A binder for this site on an XkdX family protein from Bacillota has to solve a problem of mixed chemistry. The largely helical surface places aromatic rings beside acidic, basic and neutral polar groups, so covering its nonpolar parts means accommodating their polar neighbors as well.

Target sequence: MTFKQAFFKIYDRKINAGEITFSQTGIKKDDFTRLCTEEGFVFDEETLEKISVTMKLTEAEKTMLSDTLEKDIVSK

Starting binder, a 120-residue nanobody: QVQLQESGGGLVQAGGSLRLSCAASGSRLQYLTNGWYRQAPGKQRELLASIGTTGGTKYADSVKDRFTISRDNAKNTVYLQINSLKPEDTAVYYCNSAVVFGEDDREDYWGQGTQVTVSS

Co-folded model of the target and the binder:
Amino acid sequence: MTFKQAFFKIYDRKINAGEITFSQTGIKKDDFTRLCTEEGFVFDEETLEKISVTMKLTEAEKTMLSDTLEKDIVSK
Amino acid sequence: QVQLQESGGGLVQAGGSLRLSCAASGSRLQYLTNGWYRQAPGKQRELLASIGTTGGTKYADSVKDRFTISRDNAKNTVYLQINSLKPEDTAVYYCNSAVVFGEDDREDYWGQGTQVTVSS
Repeated sequence: MTFKQAFFKIYDRKINAGEITFSQTGIKKDDFTRLCTEEGFVFDEETLEKISVTMKLTEAEKTMLSDTLEKDIVSK
Repeated sequence: QVQLQESGGGLVQAGGSLRLSCAASGSRLQYLTNGWYRQAPGKQRELLASIGTTGGTKYADSVKDRFTISRDNAKNTVYLQINSLKPEDTAVYYCNSAVVFGEDDREDYWGQGTQVTVSS
């Protein structure tokens, strides 16, 4: 499972359930567009730390995302 | 950067079927919301079907029993199967991909369209 697959599994569930909105995540639109459209793009550490709070990630969800990061790192 | 190319349109007799294809380049469709629209002469462009990043689908009531959207992530292609075609289905069919940020906030990418003509 790639970072993008894990992220969108979590993100889409929370959006569809009404638990979060995109604006609540604090993700920059440009970064979200890059995540959706660029092979190999992943959020930087600052963004990952932010969304762990803003997306209300459980420990299992945090672990799912962190386990994928070594495969999809994009230098910033 | 997202580039969409439709194919599969043409002339077909009423009651027939077509499979429309939308091949993407420059981006992976699986991380976008994908949809099919159509526009008949003198009418506004209408949404027919969409497929979300997790594979969830939605259909316009006018077509939900006859049209099927699907996505093949390995081929980076979205399909629209259009069955039991009627003359009123005659239109240009457009592929759409979008990054969705929320209500009324999205970044759309469009193909050039493919003509479907249904004869009686």

All structures and outcomes here are model predictions, not experimental results. Numbering is sequential along each chain, with no antibody scheme applied. Each candidate mutates the baseline, meaning the best binder so far. At the start, the binder's CDR1 loop lies against target Lys4, Phe8, Cys36, Thr37 and Glu39, CDR2 meets Asp12, and CDR3 covers Phe22, Lys29, Phe32, Thr33 and Cys36.

## Candidate 1: CDR2 and CDR3

Compared with the baseline, the Gly52→Ser, Glu103→Pro, Glu107→Ile variant is predicted to bind more tightly. Binder positions 52 and 103 make no lasting contact before or after. Glu107 hydrogen-bonds to target Thr33, whereas isoleucine packs against it, and threonine's methyl group can suit such a nonpolar partner. No single mutation can be credited, and all three enter the baseline.

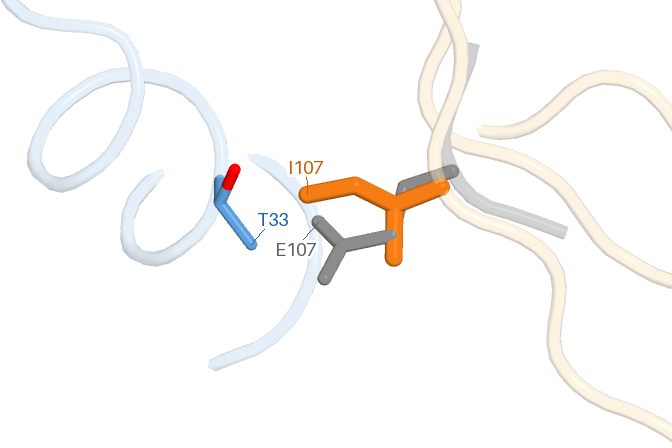
Glu107→Ile beside target Thr33, with the old side chain gray, the new one orange and target residues blue. Here and below, any dashes link polar atoms that lie close in one sampled model; some don't hold up in repeat predictions, and the text doesn't count them.

## Candidate 2: position 101

With Phe101→Ile in CDR3, the binder is expected to bind far more weakly than the baseline. Both residues touch target Phe22, Lys29 and Phe32. A flat ring probably fits among these aromatics and lysine's hydrocarbon stem better than a smaller, branched side chain does. Phe101 stays.

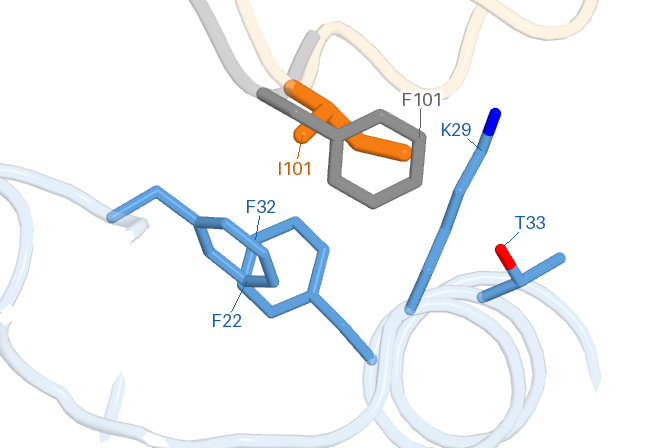
Phe101→Ile with target Phe22, Lys29, Phe32 and Thr33.

## Candidate 3: positions 54, 99 and 109

In the Thr54→Ser, Val99→Gln, Tyr109→Gln variant, predicted recognition of the target is much poorer. In the baseline, Thr54 rests on target Asp12, Val99 on Phe32, Thr33 and Cys36, and Tyr109 on Thr37. The variant cannot be placed reliably, so its contacts are unknown. A polar amide may suit Val99's largely nonpolar surroundings badly, but any of the three could contribute, and none is kept.

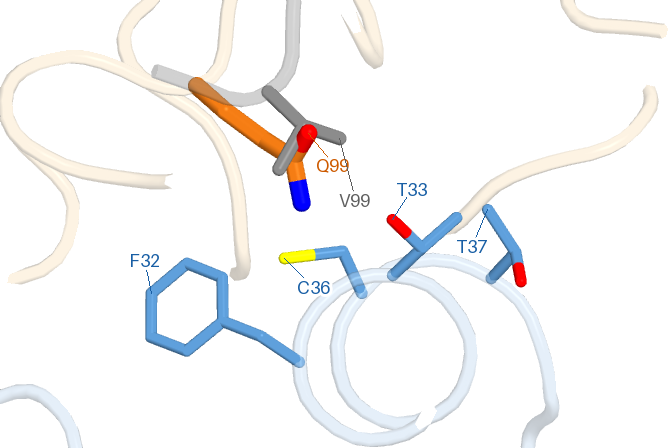
Val99→Gln with target Phe32, Thr33, Cys36 and Thr37.

## Candidate 4: position 52

For Ser52→Arg in CDR2, the prediction is better binding. Serine has no consistent partner, but arginine forms a salt bridge with target Asp12 and packs against Asn16. Its length and positive charge plausibly explain the gain. Meanwhile, binder Thr54 takes over Thr53's hydrogen bond to Asp12. Arg52 joins the baseline.

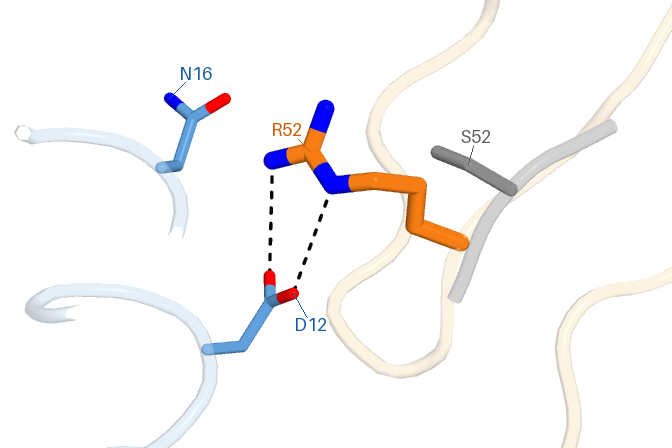
Ser52→Arg with target Asp12 and Asn16.

## Candidate 5: positions 53 and 101

Against the baseline, the Thr53→Ser, Phe101→Tyr variant loses on predicted affinity. Thr53 only grazes target Phe8 and Asp12, while serine hydrogen-bonds to Asp12. Tyrosine retains the ring's packing and adds a hydrogen bond to target Thr33. However, binder Thr54 loses its bond to Asp12, and binder Arg28 leaves target Glu39. The new bonds apparently do not repay the costs, and the baseline stands.

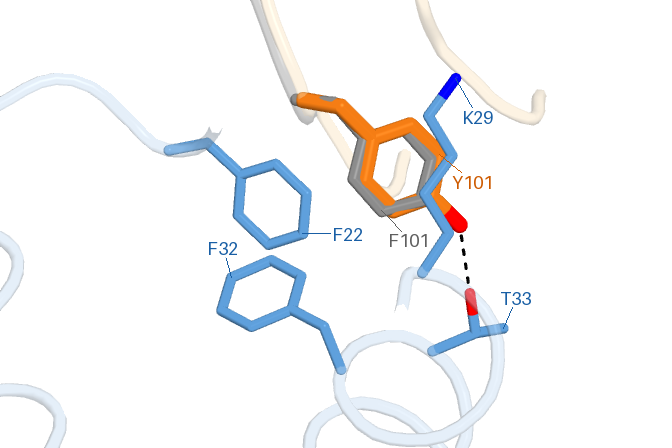
Phe101→Tyr with target Phe22, Lys29, Phe32 and Thr33.

## Candidate 6: positions 28, 99 and 100

Together, Arg28→Tyr, Val99→Ile and Val100→Trp seem to hurt predicted binding severely. Tyr28 keeps the packing against target Glu39 and adds a hydrogen bond. Ile99 has the same partners as valine, and Trp100 still only brushes target Tyr11 and Phe32. Elsewhere, binder Thr53 gains a bond to Asp12, but Arg52 loses both target partners and Ser27 loses its bond to the target's Thr37 backbone. The added bulk may shift the loops, and the set is discarded.

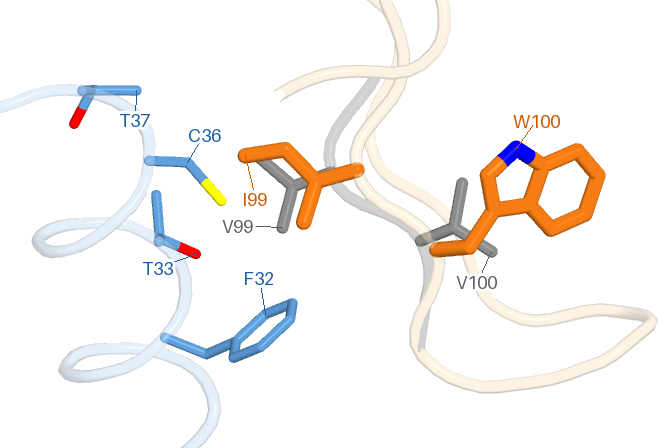
Val99→Ile and Val100→Trp with target Phe32, Thr33, Cys36 and Thr37.

## Candidate 7: positions 30 and 101

The Gln30→Arg, Phe101→Tyr variant is predicted to bind more weakly than the baseline. Either residue at CDR1 position 30 scarcely reaches target Gln5. Tyr101 again bonds to target Thr33, but binder Arg52 disengages from Asp12 and Asn16, and the hydrogen bond to Asp12 passes from Thr54 to Thr53. Losing the salt bridge may outweigh the hydroxyl's new bond. Neither mutation is retained.

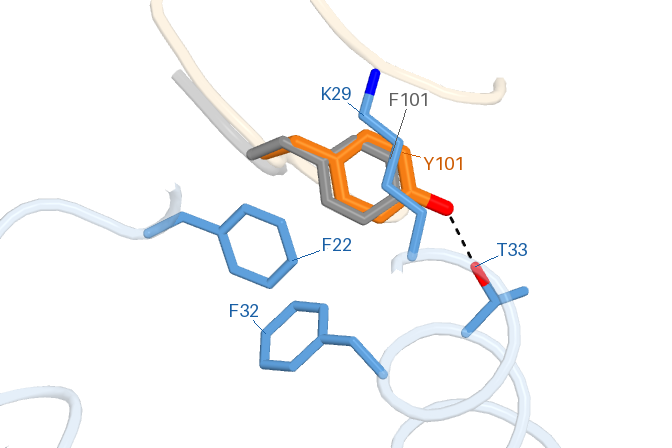
Phe101→Tyr among target Phe22, Lys29, Phe32 and Thr33.

## Candidate 8: position 105

With Asp105→Gln in CDR3, computed binding is weaker than the baseline's. The salt bridge to target Lys29 becomes a neutral hydrogen bond with some packing, and binder Thr53 replaces Thr54 in bonding to Asp12. Because this mutation comes alone, it suggests that the lysine prefers a negative partner. Asp105 stays.

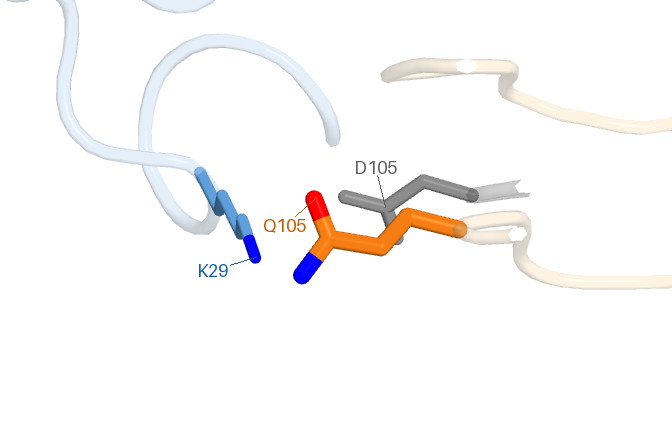
Asp105→Gln beside target Lys29.

## Candidate 9: positions 53 and 101

In the Thr53→Asn, Phe101→Trp variant, modelled recognition is far poorer. Asparagine, like threonine, only skims target Phe8 and Asp12, and tryptophan keeps phenylalanine's partners. Binder Ser27 loses its bond to the target's Thr37 backbone, and Arg52 lifts off Asn16. The larger ring could be displacing the binder, though Asn53 may share responsibility. The baseline is unchanged.

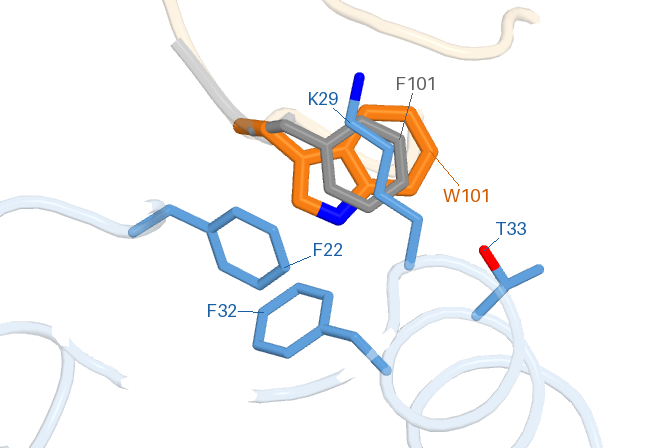
Phe101→Trp with target Phe22, Lys29, Phe32 and Thr33.

## Candidate 10: positions 32 and 54

For Leu32→Phe with Thr54→Gly, better binding is the likely result, as computed. In CDR1, the new ring extends leucine's packing from target Cys36 to Thr37 as well. Glycine gives up threonine's packing on target Asp12 but hydrogen-bonds to it through the backbone. Binder Thr53 also bonds to Asp12, while Val99 loses touch with Thr33. Broader packing, a closer CDR2 fit or both could explain the gain, and both mutations are carried forward.

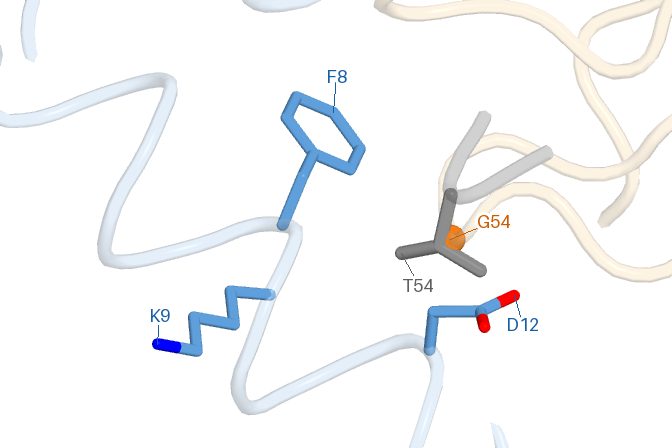
Thr54→Gly with target Phe8, Lys9 and Asp12.

## Candidate 11: positions 27 and 99

Against the baseline, the Ser27→Ala, Val99→Ser variant loses heavily on predicted affinity. No dependable binding geometry emerges. Ser27 has only a glancing contact with target Thr37 in this baseline, whereas Val99 packs against target Phe32 and Cys36. Losing that nonpolar contact is the likelier cause, consistent with the earlier glutamine variant, although neither isolates position 99. Both mutations are dropped.

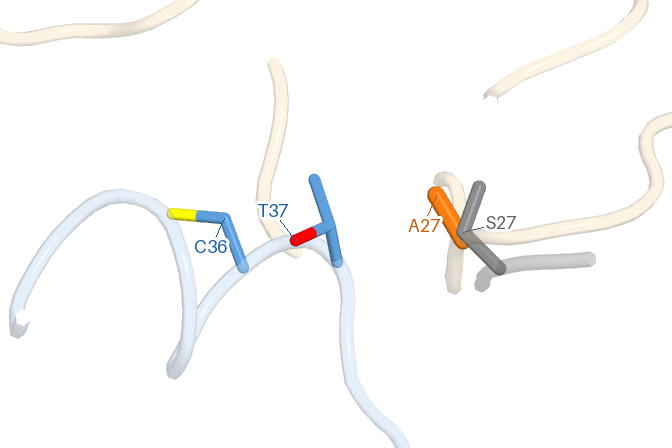
Ser27→Ala near target Cys36 and Thr37.

## Candidate 12: positions 32 and 52

Phe32→Leu with Arg52→Gly appears to hurt predicted binding. Leucine hardly reaches target Cys36 and Thr37, which the ring covers. Glycine forfeits arginine's salt bridge to target Asp12, its hydrogen bond to Asn16 and its packing against both. Binder Val99 regains Thr33, but Thr53 leaves Phe8. The cost cannot be divided between the two reversions, and the baseline holds.

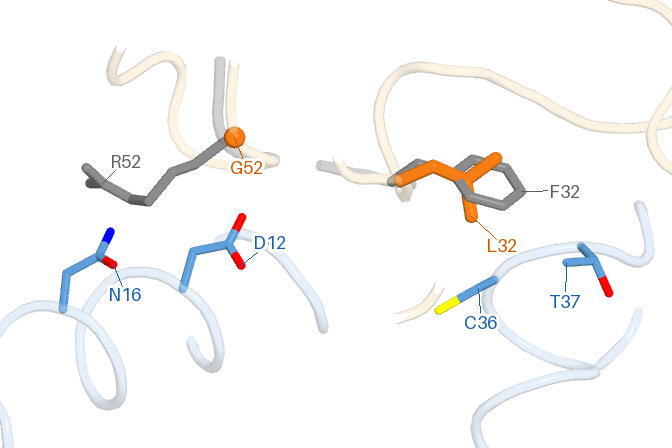
Phe32→Leu and Arg52→Gly with target Asp12, Asn16, Cys36 and Thr37.

## Candidate 13: positions 31, 52 and 101

Relative to the baseline, the Tyr31→Arg, Arg52→Tyr, Phe101→Tyr variant is predicted to bind far more weakly. Binder Tyr31 lies across target Lys4, Gln5, Phe8 and Cys36. Arginine there loses Gln5 and gains a salt bridge to Glu39, but brings positive charge close to Lys4. Tyr52 finds no stable partner, and Tyr101 again bonds to target Thr33. Repulsion and the loss of Arg52's contacts probably both count, and nothing is kept.

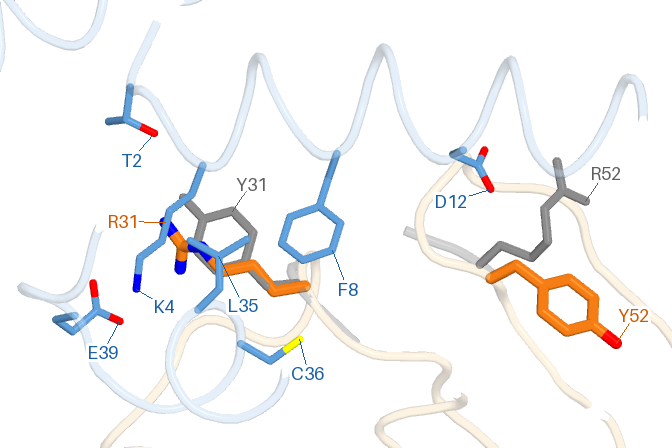
Tyr31→Arg and Arg52→Tyr with target residues including Lys4, Phe8, Asp12, Cys36 and Glu39.

## Candidate 14: position 52

With Arg52→Leu alone, the binder is expected to bind much more weakly. Leucine only brushes target Asn16 and cannot pair with Asp12, and binder Tyr31 loses contact with Gln5. This supports a preference for a long, charged hydrogen-bond donor, though the contacts do not clearly explain why the loss exceeds that of the glycine variant. Arg52 remains.

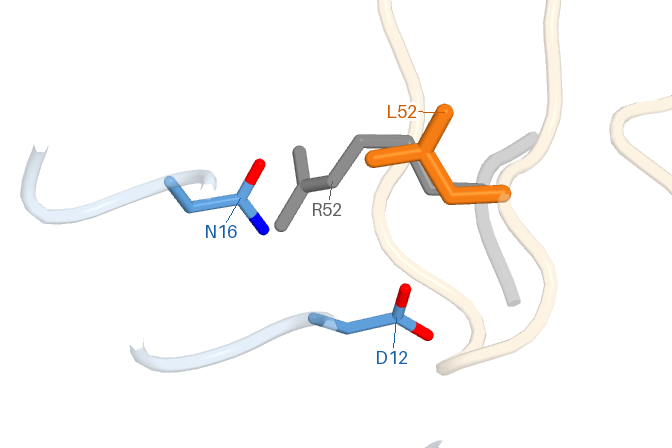
Arg52→Leu with target Asp12 and Asn16.

## Candidate 15: positions 32, 52 and 100

In the Phe32→Met, Arg52→Ser, Val100→Phe variant, predicted recognition is much poorer. Met32 loses target Thr37 and only grazes Cys36, while Ser52 is barely within reach of Asp12 and Asn16. Phe100 gains packing against target Ile15 and a backbone hydrogen bond to Tyr11, and binder Val99 regains Thr33. These additions apparently cannot offset the losses, so the baseline stands.

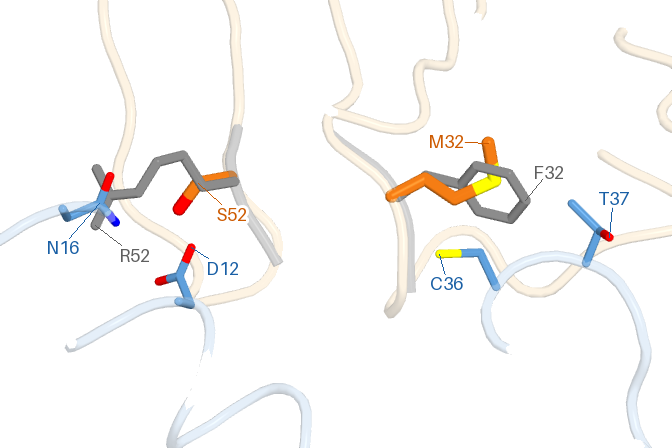
Arg52→Ser and Phe32→Met with target Asp12, Asn16, Cys36 and Thr37.

## Candidate 16: positions 52, 53 and 100

For Arg52→Thr, Thr53→Ser and Val100→Ala, the prediction is far worse binding. Thr52 hydrogen-bonds to target Asp12 but lacks the salt bridge and the Asn16 contacts. Ser53 keeps its packing against Phe8 and loses the bond to Asp12, while position 100 stays marginal. A thinner polar network around Asp12 is a plausible cause, and the mutations are set aside.

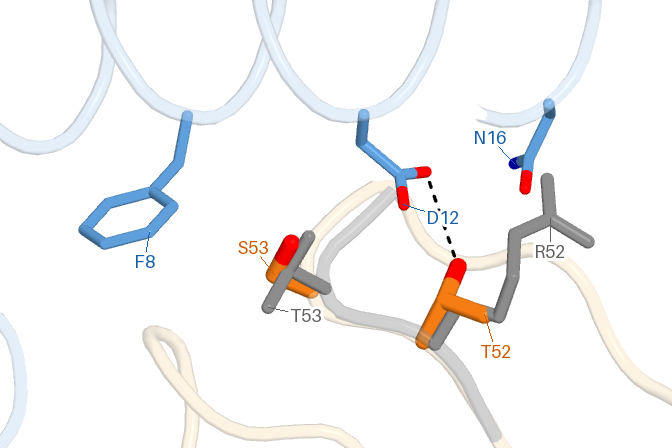
Thr53→Ser and Arg52→Thr with target Phe8, Asp12 and Asn16.

## What the predictions favor

The best design is candidate 10, which differs from the start by Leu32→Phe, Gly52→Arg, Thr54→Gly, Glu103→Pro and Glu107→Ile. It is predicted to bind far better than the starting nanobody, with a confidently modelled interface.

Final sequence: QVQLQESGGGLVQAGGSLRLSCAASGSRLQYFTNGWYRQAPGKQRELLASIRTGGGTKYADSVKDRFTISRDNAKNTVYLQINSLKPEDTAVYYCNSAVVFGPDDRIDYWGQGTQVTVSS

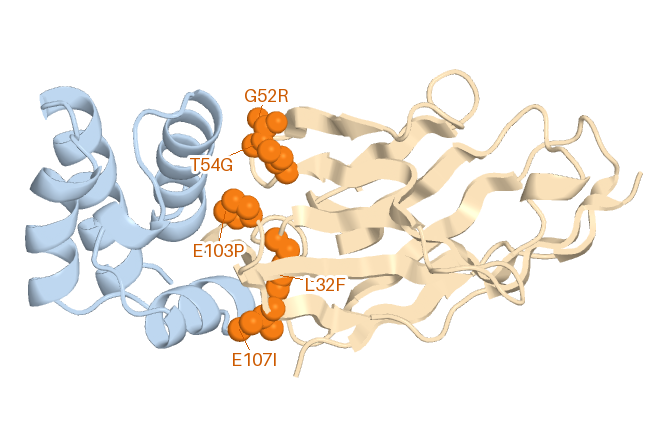
The final complex, with the target pale blue, the binder pale orange and side chains that differ from the start as orange spheres.

The predictions favor a nonpolar core with complementary charges around it. Single mutations give the clearest evidence: binder Arg52 for target Asp12 and Asn16, acidic Asp105 for target Lys29, and the ring of Phe101 against target Phe22, Lys29 and Phe32.

Combined mutations give more tentative support to binder Tyr31 over target Lys4, Gln5, Phe8 and Cys36, and to the binder's Phe32 over Cys36 and Thr37. They also favor small, nonpolar Val99 against the target's Phe32 and Cys36, Ile107 against Thr33, and Thr53 and the Gly54 backbone as hydrogen-bond donors to Asp12. Binder Tyr109 and framework Val2 add packing at target Thr37.

The changes to avoid are uncharged replacements at binder positions 52 and 105 and isoleucine at 101. With less certainty, the predictions also disfavor tyrosine or tryptophan at 101, polar residues at 99, and positive charge at 31, beside target Lys4. An added hydrogen bond appears to be a poor trade when it comes with the loss of a salt bridge or of established packing.